Student: The target is a bacterial DUF433 domain-containing protein, with this sequence: MSISIVAEPAPLTVDADGVIRVGGTRVTLDTIVAAFLDGATAEEIAQQYPSLDLADIYAAISYYLRHRPEVEAYLQQRRRLAEEVRRENERRFAPHGVRARLLARRQRRG

The starting binder is this nanobody: QVQLQESGGGLVQAGGSLRLSCATSTHISDIHIVAWFRQAPGKEREFVAVLLPRLELTDYANSVKNRFTISRDNAKNTVYLQMNSLKPEDTAVYYCAATKRENYSLKVEAFDNWGQGTQVTVSS

Computed backbone of the complex, before any changes:
Amino acid sequence: MSISIVAEPAPLTVDADGVIRVGGTRVTLDTIVAAFLDGATAEEIAQQYPSLDLADIYAAISYYLRHRPEVEAYLQQRRRLAEEVRRENERRFAPHGVRARLLARRQRRG
Amino acid sequence: QVQLQESGGGLVQAGGSLRLSCATSTHISDIHIVAWFRQAPGKEREFVAVLLPRLELTDYANSVKNRFTISRDNAKNTVYLQMNSLKPEDTAVYYCAATKRENYSLKVEAFDNWGQGTQVTVSS
Repeated sequence: MSISIVAEPAPLTVDADGVIRVGGTRVTLDTIVAAFLDGATAEEIAQQYPSLDLADIYAAISYYLRHRPEVEAYLQQRRRLAEEVRRENERRFAPHGVRARLLARRQRRG
Repeated sequence: QVQLQESGGGLVQAGGSLRLSCATSTHISDIHIVAWFRQAPGKEREFVAVLLPRLELTDYANSVKNRFTISRDNAKNTVYLQMNSLKPEDTAVYYCAATKRENYSLKVEAFDNWGQGTQVTVSS
């Protein structure tokens, strides 16, 4: 009896905005890695995200552990981009900026 | 900056196969994203396949999944697109694109290096 060993690709996809998602679902690699680093087991993650197959969760964790510097660089770039988009949206659609200026005027009078 | 040169296009019958090559001027490991795009007459340039060399990930447009395979030969500084089960709808000019900039977007605007394209024609 012999076993045929076949390489299986990581169950990760990349969307047009460059976001890596897991198992054909909308759940991001960011989510899985954050949960893992917070101490969640794959089984606990599967309970929180019923759309994910347990095997895909384990595969994503394994992929992270084997590519740690590259994935951490990716996650850092994701955080930088998210912060940049947030700041641009606040500048363009500054309902908070208008409110802050109104509050500042009230304080100067008070 | 990466210089890119596509080759391997041609005329093929529906159901046939063709392999495109994209020769790169630098080591593939120094490139952040390599992708194939295609443009049919009168249509916009569309995403086909991507390779993220450092992350060792590949992905595909839904229209080509399970028929096309992107791969690389690091020794030859070449990225390939194997195209199987070709359809007339796959007829297009195919472009290799790349960037060394550290971003992960797959939009056309994210790529600052392009080849000149190679024609693929699939006859019925």

Where do they meet?

Tutor: The structures and binding outcomes here all come from computer prediction, not laboratory measurement. The nanobody's CDR2 and CDR3 loops meet the target's strand and loop residues from Leu12 to Ile20, and a mostly helical stretch from Tyr63 to Gln77. Numbering runs sequentially along each chain. Every round makes replacements in the template, the best nanobody so far.

Student: What is the verdict on Arg101 to Lys: a help, a hindrance or neither?

Tutor: Neither, by prediction, so the template stays. Both residues are positively charged, and neither keeps steady contact with the target from this CDR3 position.

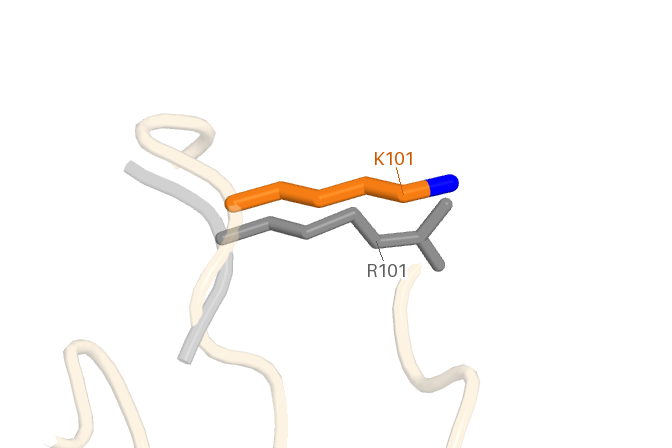
Arg101 to Lys, with the old side chain gray and the new orange; target residues, blue in these close-ups, are too distant to appear. Dashes in these pictures mark polar contacts in a single prediction; the text goes by what most predictions agree on, which may be fewer bonds.

Student: Does the Lys100 to Leu variant bind less well than the template?

Tutor: No, about as well in the model, and it is not kept. This CDR3 position loses a charge, but has no lasting target contact before or after.

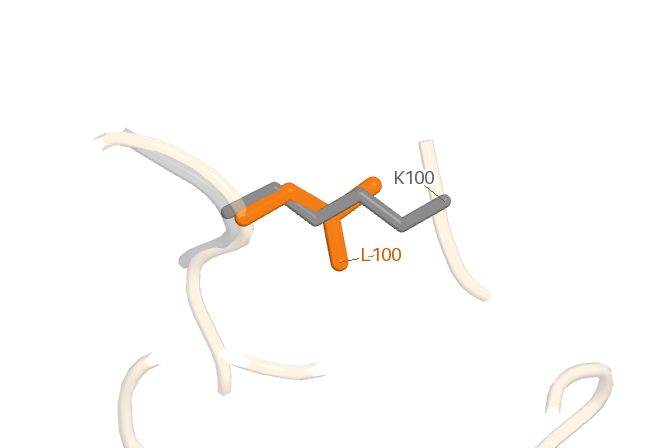
Lys100 to Leu, with no target residue near enough to draw.

Student: Tell me if Leu55 to Trp with Ser105 to Leu compromises binding.

Tutor: Yes, predicted binding is badly compromised, and no reliable pose emerges. In the template, CDR2's Leu55 rests against the target's Glu70 and Val71, and its backbone hydrogen-bonds to Tyr63. CDR3's Ser105 grazes the target's Ala16 to Gly18 loop. Either larger side chain might crowd its surroundings.

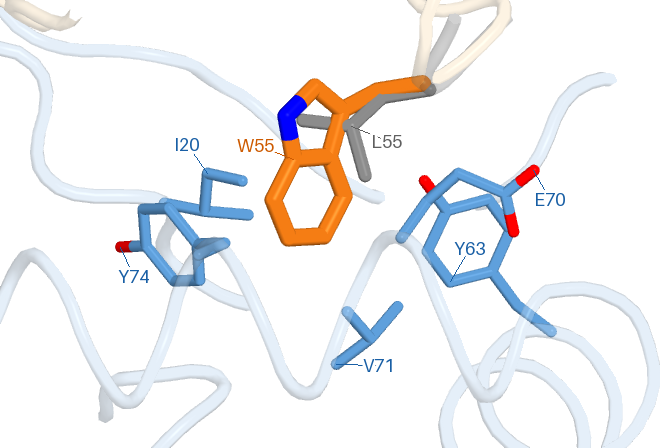
Leu55 to Trp, overlaid on the template's pose, near target Ile20, Tyr63, Glu70, Val71 and Tyr74.

Student: Does binding survive Glu102 to Leu intact?

Tutor: No, it is expected to weaken. This CDR3 residue keeps its backbone hydrogen bond to the target's Gln77, and the binder's Tyr104 even gains one to target Gly18. The contacts don't explain the decline.

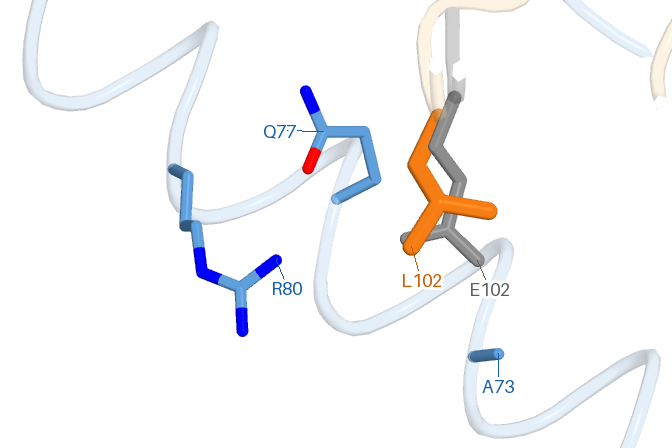
Glu102 to Leu, near target Ala73, Gln77 and Arg80.

Student: Will the target be bound less tightly after Tyr104 to Met?

Tutor: Yes, less tightly, as modelled. CDR3's Tyr104 lies against the target's Gly18, Tyr74 and Gln77. Methionine adds a backbone hydrogen bond to Gly18 but loses Gln77, and the binder's Glu56 loses its hydrogen bond to target His67. A broad ring probably fills this space better than a flexible chain.

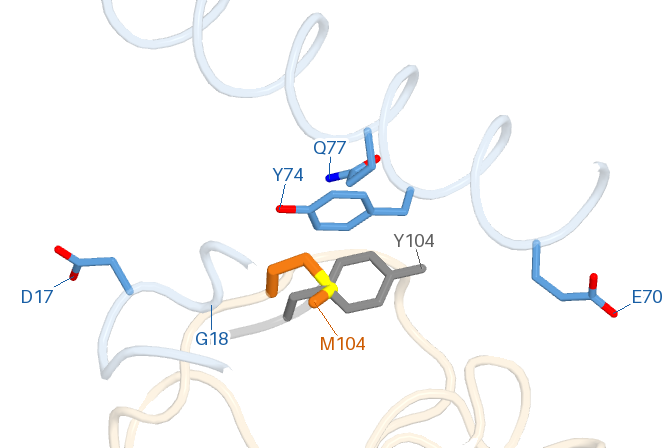
Tyr104 to Met, near target Gly18, Tyr74 and Gln77.

Student: How would you judge Arg54 to Asn with Lys107 to Asp?

Tutor: A major predicted hindrance, leaving no trustworthy pose. CDR2's Arg54 only brushes the target's His67 and Glu70, while CDR3's Lys107 forms a salt bridge with target Asp17. Aspartate would put like charges together there, a plausible cause, though the replacements aren't separated.

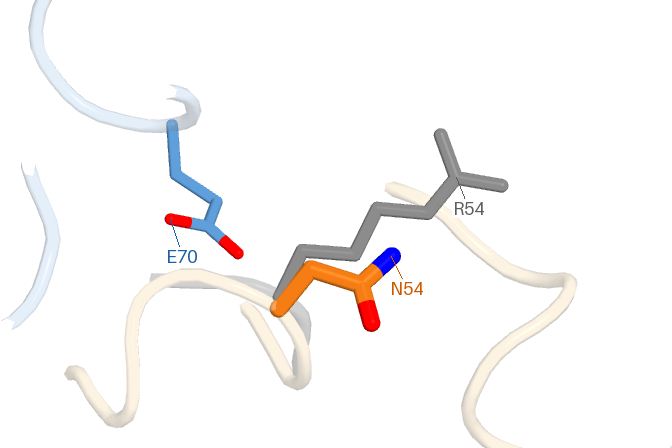
Arg54 to Asn, overlaid on the template's pose, near target Glu70.

Student: Does the variant with Leu57 to Phe and Glu102 to Ile bind less well?

Tutor: Yes, far less well by prediction, with no dependable pose. CDR2's Leu57 nestles among the target's Leu12, Ile20 and Tyr63, where a ring may not fit. Isoleucine's branching could also disturb the backbone that bonds to target Gln77. Either could be responsible.

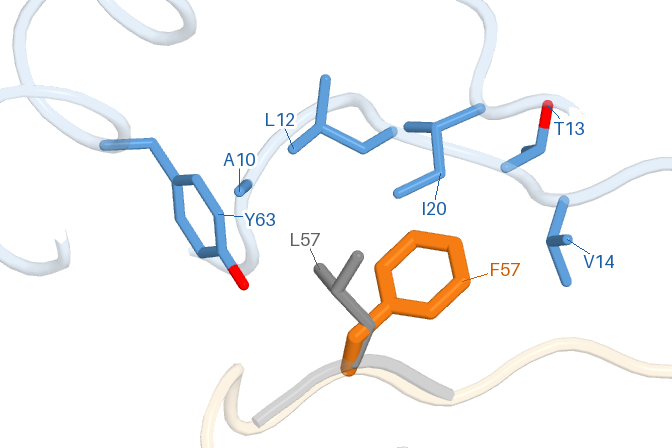
Leu57 to Phe, near target Leu12, Val14, Ile20 and Tyr63.

Student: Tell me whether Tyr104 to Val compromises binding.

Tutor: Yes, severely, in the model. Valine still touches the target's Gly18, Tyr74 and Gln77 and adds a backbone hydrogen bond to Gly18, but the binder's Glu56 again loses its bond to target His67. A small side chain presumably covers the same neighbors less fully.

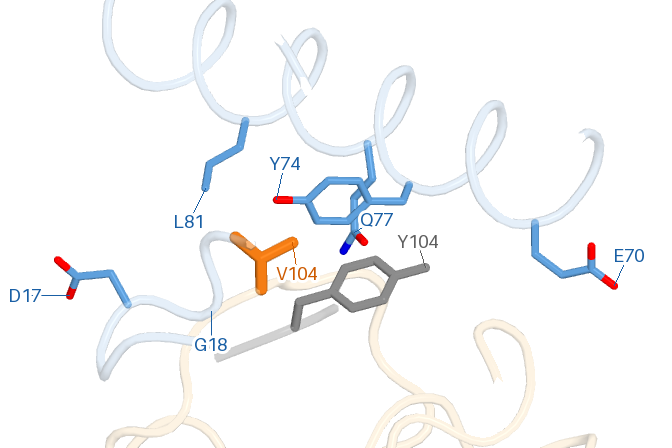
Tyr104 to Val, near target Gly18, Tyr74 and Gln77.

Student: Does binding come through Arg54 to Gly intact?

Tutor: No, predicted binding weakens. Arginine lightly touches the target's His67 and Glu70; glycine only skims Glu70, and the binder's Glu56 no longer hydrogen-bonds to His67. Arginine may steady the loop or offer a useful charge near Glu70.

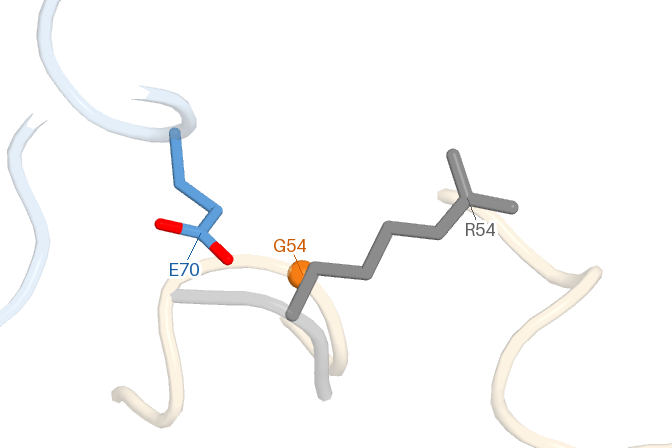
Arg54 to Gly, near target Glu70.

Student: Will the target be held less tightly after Asp59 to Glu with Tyr104 to Val?

Tutor: Yes, the computed hold is looser. CDR2's Asp59 sits against the target's Thr13 and hydrogen-bonds to Val14's backbone, whereas the longer glutamate hardly reaches either. Val104 just skims target Asp17 and Gly18, although the binder's Glu102 now leans on target Gln77. Valine alone fares worse still, so glutamate can't simply be blamed.

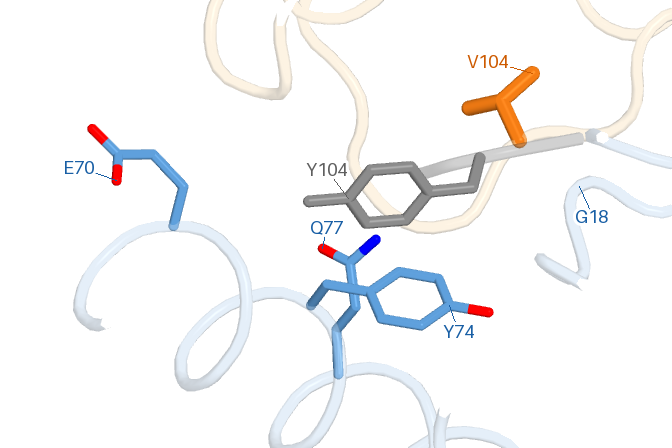
Tyr104 to Val, near target Gly18, Glu70, Tyr74 and Gln77.

Student: Is Ile33 to Lys a help, a hindrance or neither?

Tutor: A predicted help, and this becomes the template. Neither residue at this CDR1 position steadily touches the target. However, the binder's Ser105 gains a hydrogen bond to target Ala16's backbone, and its Leu106 now meets target Asp15. The effect seems indirect, perhaps through the positioning of CDR3.

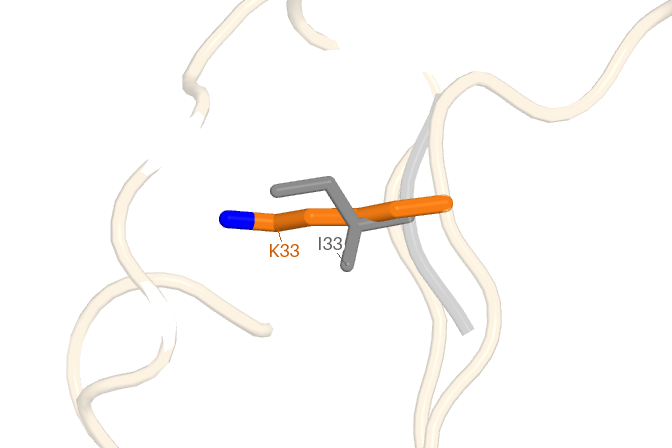
Ile33 to Lys, with no target residue close enough to show.

Student: Does the variant with Leu52 to Phe and Glu102 to Leu bind less well than this template?

Tutor: No, it is predicted to bind better, and both replacements join the template. CDR2's Leu52 scarcely reaches the target's Val14, while the larger phenylalanine settles against that hydrophobic side chain. Leu102 keeps the backbone bond to target Gln77. Phe52 is a tempting explanation, since Leu102 alone hurts the starting design, but it is never tried by itself.

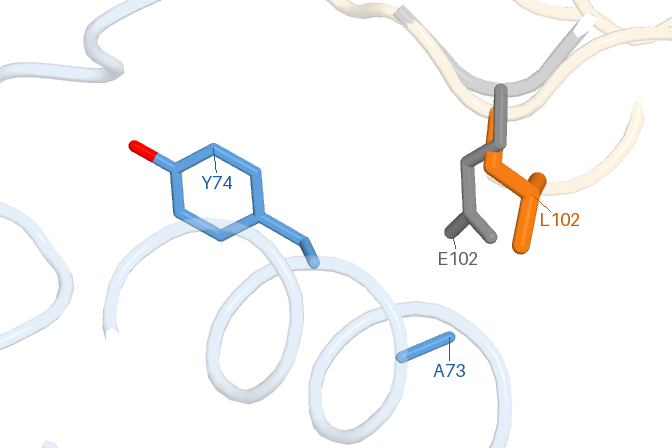
Glu102 to Leu, near target Ala73 and Tyr74.

Student: Tell me if Leu102 to Ile with Tyr104 to Gln compromises binding.

Tutor: Yes, heavily by prediction, and the pose becomes uncertain. Glutamine removes the ring lying against the target's Gly18, Tyr74 and Gln77, which fits the earlier losses at 104. Isoleucine might also unsettle the backbone bond to Gln77.

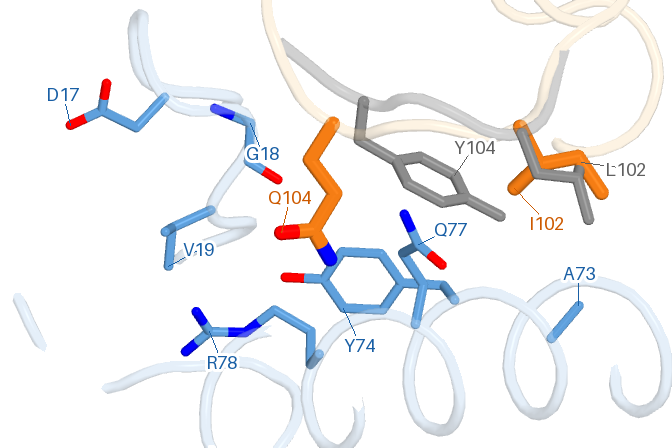
Tyr104 to Gln and Leu102 to Ile, overlaid on the template's pose, near target Gly18, Ala73, Tyr74 and Gln77.

Student: Does binding survive Asn103 to Asp with Lys107 to Arg?

Tutor: Yes, essentially intact in the model, and the template is unchanged. CDR3 position 103 has no steady target contact either way. Arg107 preserves the salt bridge to target Asp17 and adds contact with Ala16, suggesting that either positive side chain serves.

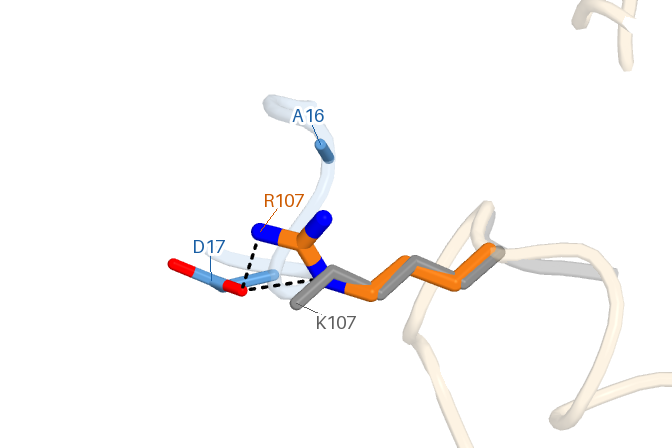
Lys107 to Arg, near target Ala16 and Asp17.

Student: Will the target be bound less tightly after Arg54 to Thr with Leu55 to Phe?

Tutor: Yes, much less tightly, as computed. In this template Arg54 forms a salt bridge with target Glu70, which threonine cannot make. Phe55 keeps leucine's contacts and also reaches target Ile20 and Tyr74, but the binder's Phe52 loses target Val14, and its Leu57 loses Ile20. The ring may displace its neighbors, though the lost charge could matter too.

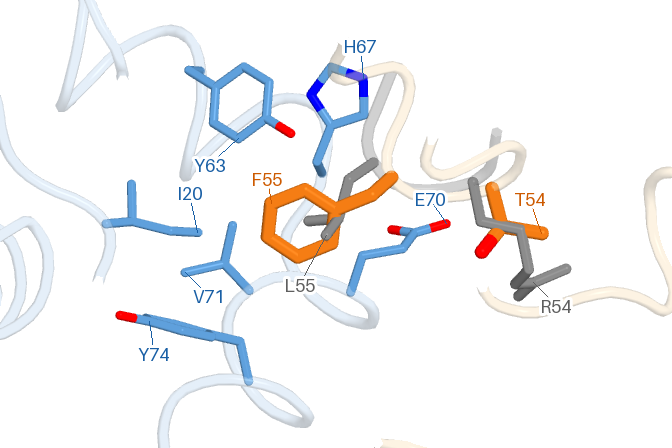
Arg54 to Thr and Leu55 to Phe, near target Ile20, Tyr63, Glu70, Val71 and Tyr74.

Student: What is your verdict on Leu102 to Trp?

Tutor: A hindrance, according to the prediction. Tryptophan retains the backbone bond to target Gln77 and adds contact with Ala73, so the contacts offer no clear reason.

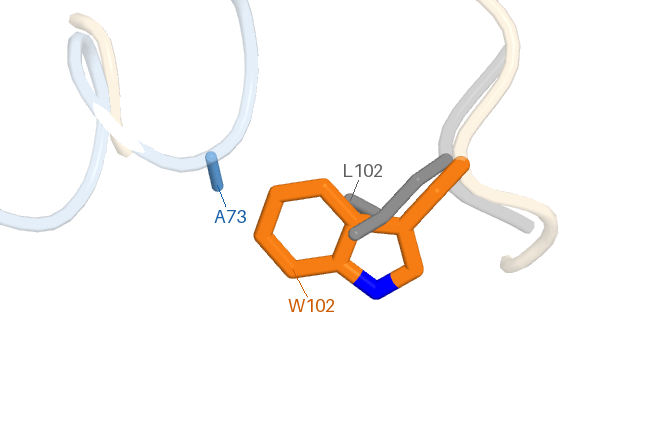
Leu102 to Trp, near target Ala73.

Student: Does the variant with Phe52 to Thr and Leu106 to Phe bind less well?

Tutor: Yes, predicted binding is far poorer, without a credible pose. Threonine removes the ring that meets target Val14. CDR3's Leu106 fits against the target's Val14, Asp15 and Ala16, with a backbone hydrogen bond to Ala16, and phenylalanine may be too bulky there. Their separate effects are unknown.

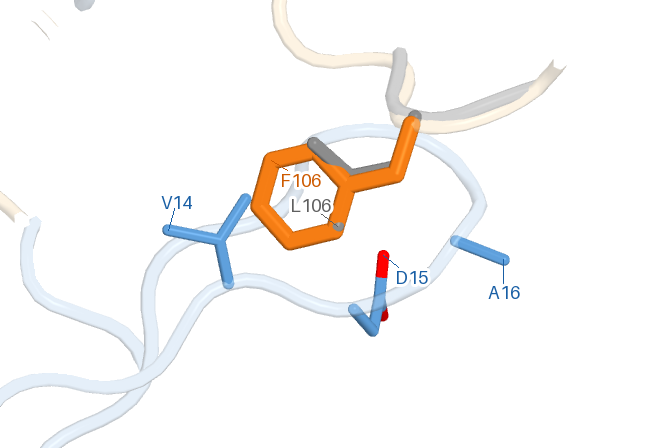
Leu106 to Phe, overlaid on the template's pose, near target Val14, Asp15 and Ala16.

Student: Which design comes out best overall?

Tutor: The one carrying Ile33 to Lys, Leu52 to Phe and Glu102 to Leu. It is predicted to bind far better than the start, with a confidently modelled interface. Its sequence is: QVQLQESGGGLVQAGGSLRLSCATSTHISDIHKVAWFRQAPGKEREFVAVLFPRLELTDYANSVKNRFTISRDNAKNTVYLQMNSLKPEDTAVYYCAATKRLNYSLKVEAFDNWGQGTQVTVSS

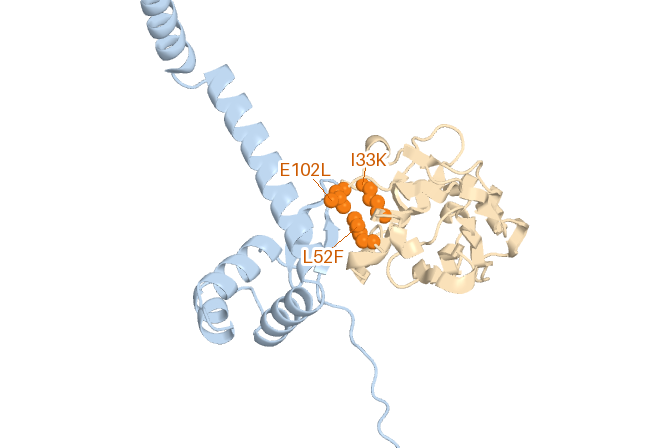
The final complex, with the target pale blue, the binder pale orange and the side chains that differ from the start as orange spheres.

Student: So what does this target want from a binder?

Tutor: The predictions favor hydrophobic cover for the target's Leu12, Val14 and Ile20, supplied by the binder's Phe52, Leu57 and Leu106, with Leu55 against target Glu70 and Val71. They favor tyrosine at binder position 104, against target Gly18, Tyr74 and Gln77, and positive side chains at 54 and 107, facing target Glu70 and Asp17. The best design also hydrogen-bonds through Glu56 to target His67, Asp59 to target Val14, Ser105 and Leu106 to target Ala16, and the backbones of 55 and 102 to target Tyr63 and Gln77. Lys33 appears to help indirectly.

They disfavor methionine or valine at 104, glycine at 54 and tryptophan at 102. Aromatic rings at 55, 57 or 106 and a negative charge at 107 look risky, though each appears only alongside another replacement. Extra contacts alone do not guarantee better predicted binding.